The target was an acetyltransferase (GNAT) family protein from Pseudomonadota.

Target sequence: MPELTDPLKALLSFQHALQNRMVVPRPGELDPSVLVYADRPAGEPRFTYVRLEGLKVAALVNFTPSDPFEPGIPCYGIGYAVHQNFRGQGRAQSLVKAAIAELRNGLARNGIPIFHIEAIVGADNIASQHVAAATLSPDAKPGTDQYSGVPIFQYVRKIEPR

Starting minibinder sequence: NKLEEQLENLKDFLKDYAEYYADKDGASKEEKEAVLKLAEEAAESIYEAPKVIKDFEEFQEAAFKLASKVFGKELTKDDKQEARGMLKFMWENQ

All structures and effects described here came from computation, not from experiment.

The first step, T76E, left predicted affinity about the same. The binder's loop threonine had made no lasting contact, whereas glutamate formed a salt bridge with target K9. Binder E82 meanwhile lost its contacts with target H16, which may have offset the new bridge. The starting design remained the running best.

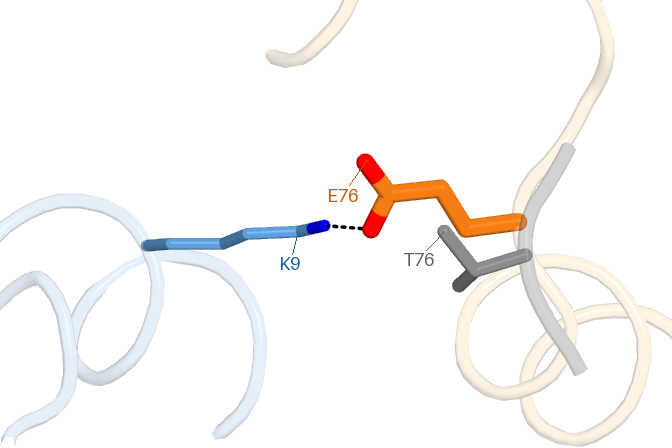
T76E near target K9, with the old side chain in gray, the new one in orange and target residues in blue. In every panel, a dashed line is a polar contact in that particular model; a bond that most other predictions lack is treated as absent in the text.

With D12K, the modelled interaction got weaker, and the replacement was dropped. The aspartate, in the binder's first helix, had formed a salt bridge with target K56, and the variant could not be placed reliably on the target. Lysine probably turned an attraction into a repulsion.

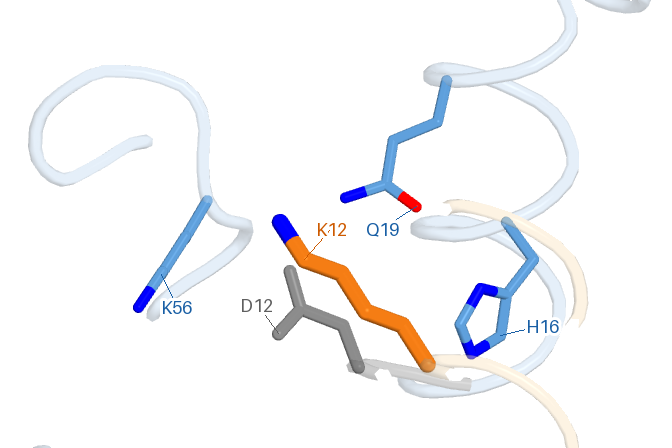
D12K with target H16, Q19 and K56.

Y17R+Y20F brought a large predicted loss and was discarded. Both tyrosines, in the binder's first helix, had rested against target K9 and L12, and Y20 had also touched target L8 and hydrogen-bonded to target D6. The variant had no dependable binding geometry. Arginine could repel that lysine and phenylalanine lacks the bonding hydroxyl, so either might have contributed.

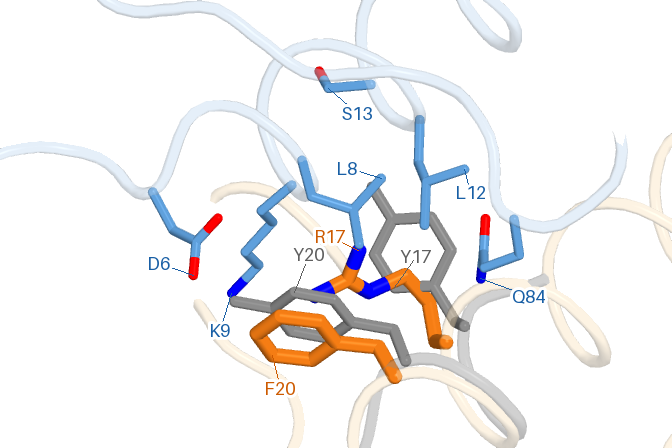
Y17R+Y20F laid onto the earlier pose, with target D6, L8, K9, L12, S13 and Q84.

After D16K+E82K, predicted affinity decreased sharply, and neither replacement was kept. Binder D16 had touched target L12 and hydrogen-bonded to target Q15, H83 and Q84, while binder E82, in the fourth helix, had bonded to target S13 and H16. The variant's position was uncertain. Lysine side chains cannot accept hydrogen bonds as carboxylates do, which may explain the result.

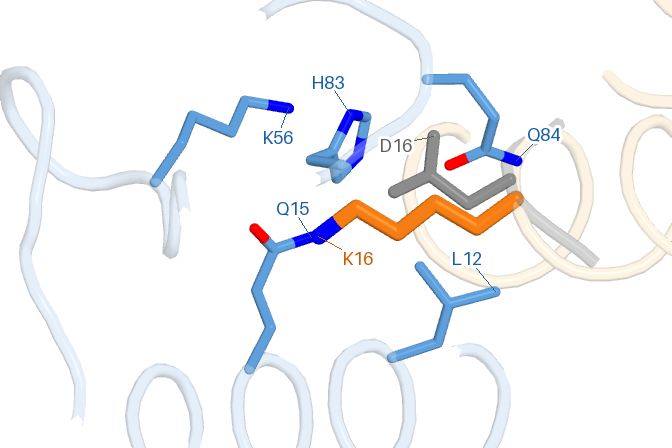
D16K laid onto the earlier pose, with target L12, Q15, K56, H83 and Q84.

E19M made little predicted difference and was not retained. The binder's glutamate had leaned against target Q84, which methionine only grazed, and binder E82 lost its contacts with target H16. The charge at position 19 therefore seemed dispensable.

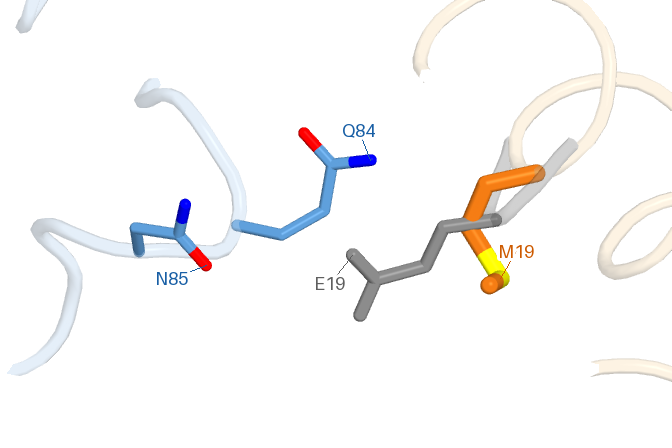
E19M with target Q84 and N85.

For E19Q+K37E, the modelled interaction was essentially unchanged, so the running best stood. Glutamine, similar in shape to glutamate, preserved the contact with target Q84. Position 37, in the binder's second helix, had no steady contact with either side chain. A salt bridge appeared between binder E5 and target R21, without evident benefit.

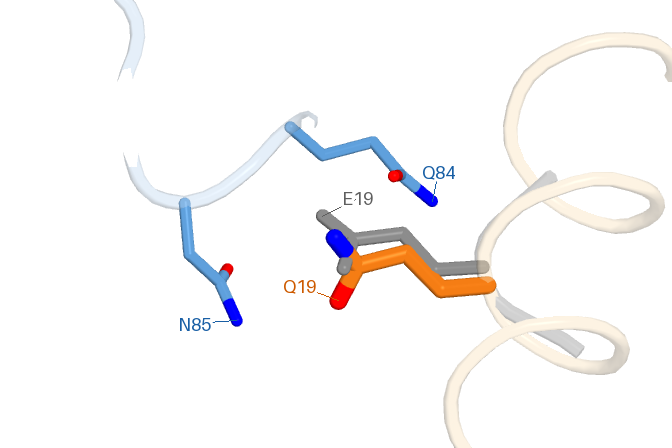
E19Q with target Q84 and N85.

The next step, D79E, increased predicted affinity and became the running best. Both acids, in the binder's fourth helix, formed a salt bridge with target K9. Glutamate's extra methylene may have allowed a more comfortable geometry. The contacts alone did not explain the gain, since binder D16 lost its backbone hydrogen bond with target Q84 and binder E82 lost touch with target H16.

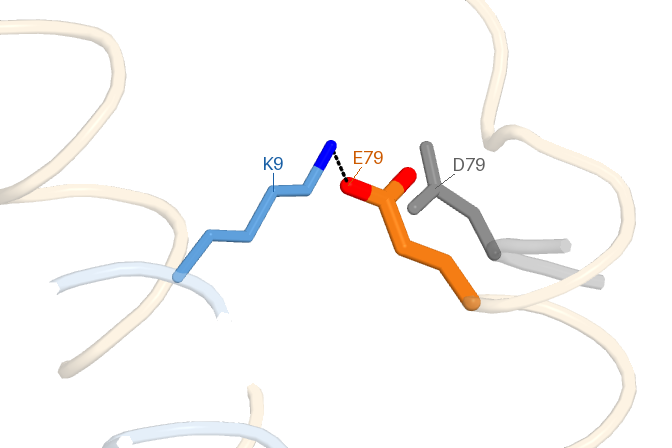
D79E with target K9.

F13Y produced neither a clear predicted gain nor a loss, and was set aside. Either ring lay against target H16, and the added hydroxyl found no bonding partner. The contacts lost in the previous step returned, but the salt bridge between binder K24 and target D6 disappeared.

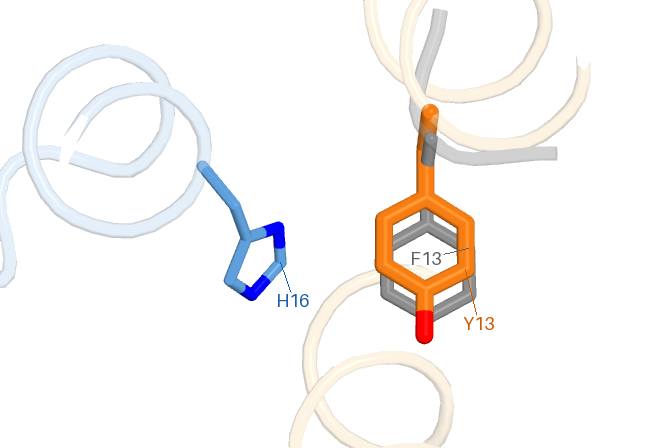
F13Y with target H16.

E5V weakened the modelled interaction and was not adopted. This glutamate, early in the binder's first helix, had no steady target contact in the running best, yet the variant could not be positioned with confidence. The contacts offered no explanation, although valine is generally less suited to helices.

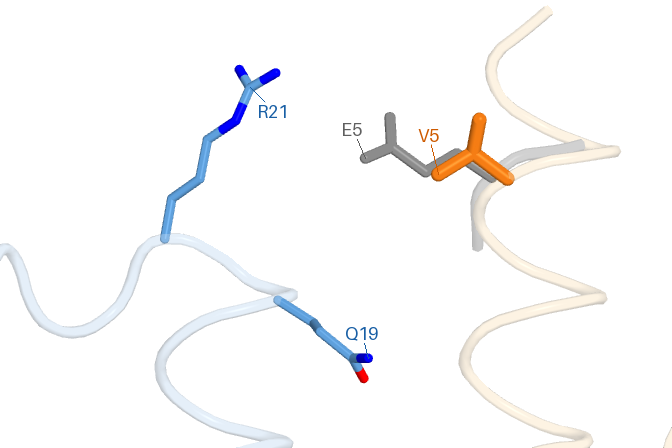
E5V with target Q19 and R21.

Under D12L+Y17T, predicted affinity fell steeply, and the pair was abandoned. Leucine could not reproduce the salt bridge from binder D12 to target K56, and threonine offered much less surface than the tyrosine beside target L12. No reliable pose emerged, and the two effects could not be separated.

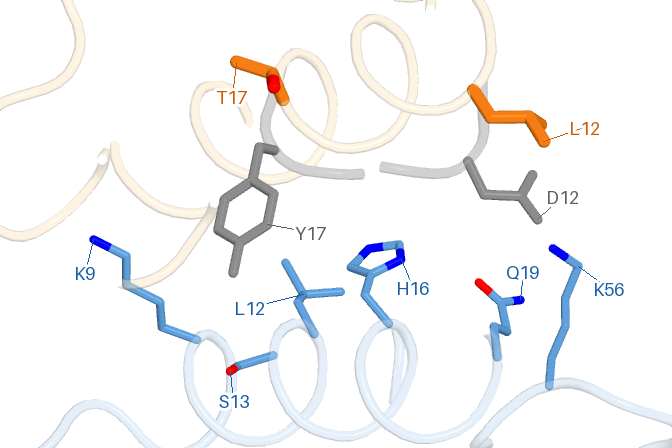
D12L+Y17T laid onto the earlier pose, with target K9, L12, S13, H16, Q19 and K56.

F13K+E19D made the modelled interaction much weaker, leaving the running best in place. Binder F13 had covered target H16 and binder E19 had touched target Q84, but the variant's placement was unclear. Because position 19 had tolerated methionine and glutamine, exchanging the ring for a flexible, charged chain was the likelier cause, though the shorter aspartate was never tested alone.

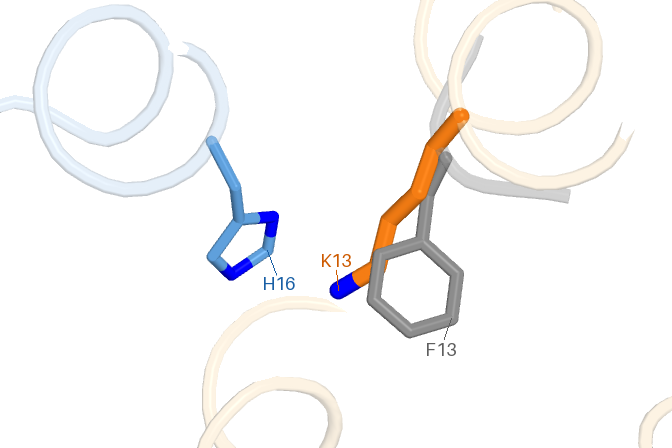
F13K with target H16.

P50L+T76E gave a predicted gain, and both replacements were carried forward. Position 50, in the binder's second helix, made no lasting contact before or after. At position 76, a glancing contact with target K9 became a salt bridge. Binder E82 also gained a backbone hydrogen bond with target N20, while binder K24 lost its bridge to target D6. T76E alone had been neutral in the starting design, so the gain could have reflected the leucine, the presence of E79, or the combination.

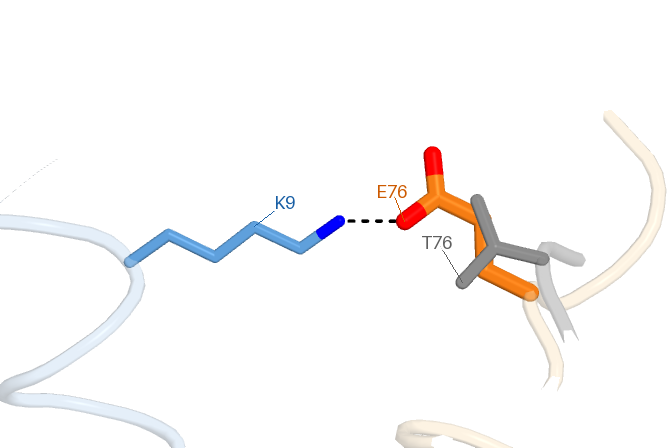
T76E with target K9.

With V52N+M86Y, predicted affinity increased greatly, and this design became the running best. Position 52, in the binder's second helix, had no steady contact in either form. In the fourth helix, methionine had only brushed target H16, Q19 and N20. Tyrosine lay against all of them, hydrogen-bonded to H16 and made a backbone hydrogen bond with N20. A broad ring with a polar tip plausibly suited this polar patch, although its effect was not isolated from V52N. The gain came despite binder K73 lying near the like charge of target K9.

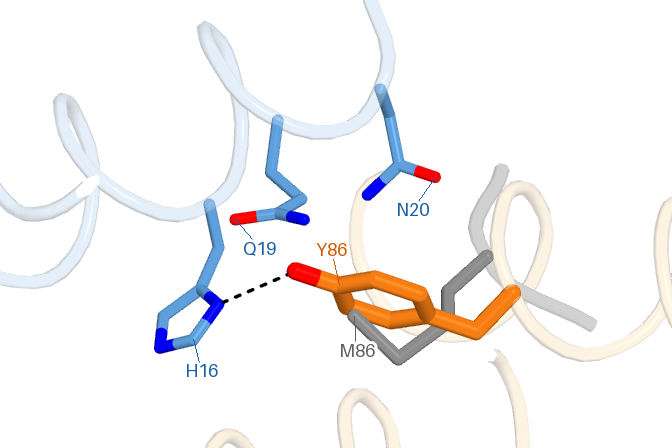
M86Y with target H16, Q19 and N20.

F13I+E82H led to a large predicted loss and was not kept. Isoleucine still touched target H16. Histidine retained the hydrogen bond to target S13, but lost the glutamate's packing against S13 and H16 and its backbone bond with target N20. The bridge from binder D12 to target K56 and the hydrogen bond from binder Y86 to target H16 also vanished, suggesting a disturbance across the interface.

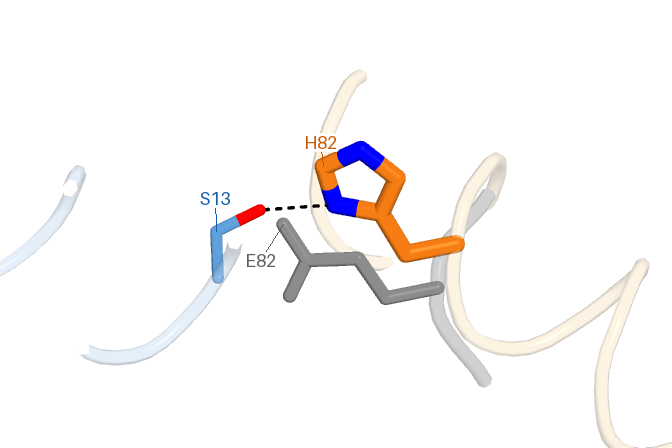
E82H with target S13, the old binder laid onto the new pose.

On introducing E79S+E82R, the modelled interaction became far weaker, and the running best was unchanged. Serine gave up the salt bridge to target K9, and arginine put a bulky positive group where glutamate had fitted against target S13 and H16. The variant lacked a trustworthy pose. Every replacement of binder E82 had accompanied a large predicted loss, though always alongside another change.

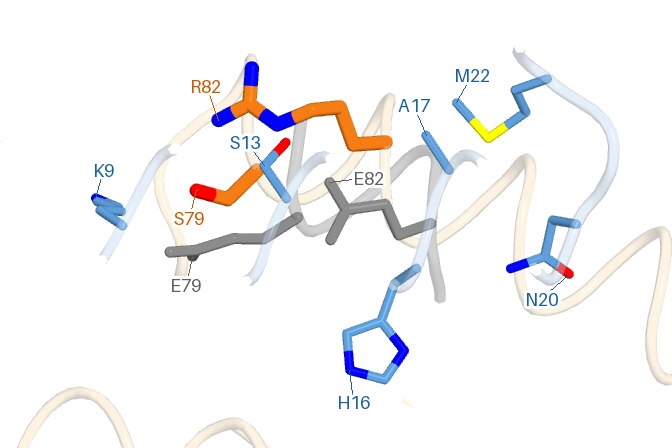
E79S+E82R laid onto the earlier pose, with target K9, S13, H16, A17, N20 and M22.

D16E+Y86A lowered predicted affinity substantially and was discarded. The longer acid at binder position 16 lost a hydrogen bond to target H16 but kept L12 and H83, added bonds with Q15 and Q84, and formed a salt bridge with K56. Alanine at position 86 still touched target H16, but lost the tyrosine's hydrogen bonds and its contact with Q19 and N20. Removing the ring probably outweighed the new contacts, including a bridge from binder D78 to target K9, although neither replacement was tested alone.

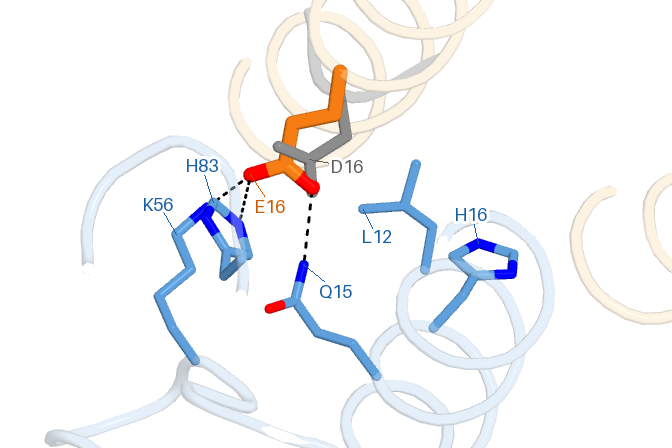
D16E with target L12, Q15, H16, K56 and H83.

G85Y resulted in a large predicted loss, so glycine stayed. This position in the binder's fourth helix had scarcely reached target N20, and tyrosine settled against it. However, binder E82 lost its backbone bond with N20, and binder Y86 exchanged its packing against target Q19 for a hydrogen bond. The added bulk may have crowded its neighbours out of a better arrangement.

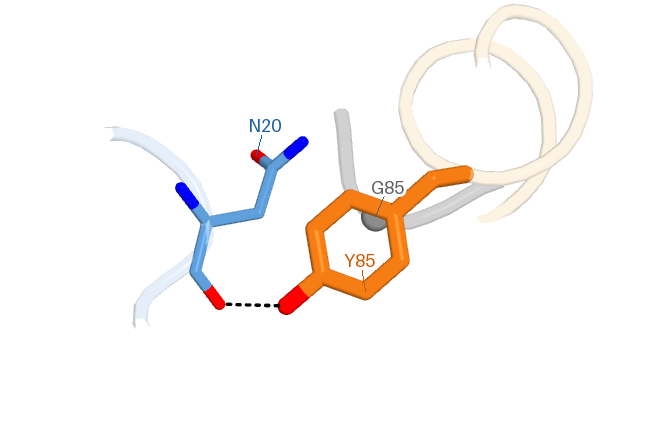
G85Y with target N20.

With Y17L, predicted affinity dropped markedly, and the replacement was not retained. In the running best, the binder's tyrosine had rested on target L12 and hydrogen-bonded to the backbone of target S13. The leucine variant had no well-defined pose. Hydrophobicity alone was apparently insufficient, and the earlier arginine and threonine variants were also consistent with a need for tyrosine's shape and reach.

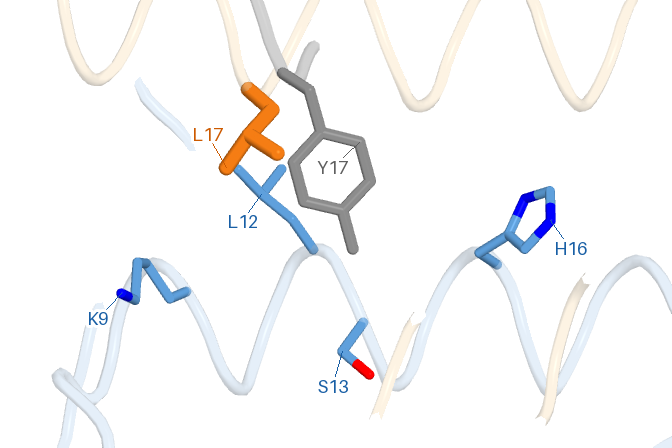
Y17L with target K9, L12, S13 and H16.

The best design overall carried P50L+V52N+T76E+D79E+M86Y. It had a confidently modelled interface and much higher predicted affinity than the start.

Final sequence: NKLEEQLENLKDFLKDYAEYYADKDGASKEEKEAVLKLAEEAAESIYEALKNIKDFEEFQEAAFKLASKVFGKELEKDEKQEARGYLKFMWENQ

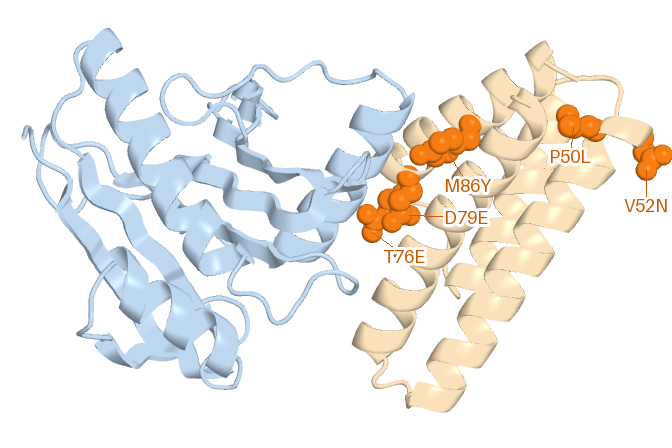
The final complex, with the target in pale blue, the binder in pale orange and side chains that differ from the start as orange spheres.

The predictions favored a binder whose first and fourth helices laid aromatic side chains along the target's helical stretch from L8 to N20. Binder Y17 and Y20 covered target L12 and hydrogen-bonded to the target's S13 backbone and D6, respectively, while binder Y21 bonded to target K9. Position 13 suited phenylalanine or tyrosine against target H16, and the best design had tyrosine at 86 spanning target H16, Q19 and N20.

Around these rings, the predictions favored acids: binder D12 facing target K56, E76 and E79 facing target K9, D16 bonding to target H16 and H83, and E82 beside target S13 and H16. Position 19 tolerated glutamine or methionine. The changes to avoid, several judged only in pairs, were positive charges at 12, 13, 16, 17 or 82, loss of the rings at 13, 17 or 86, a bulky residue at 85, and valine at 5. An added contact did not by itself bring a predicted gain, particularly when neighbouring contacts were lost.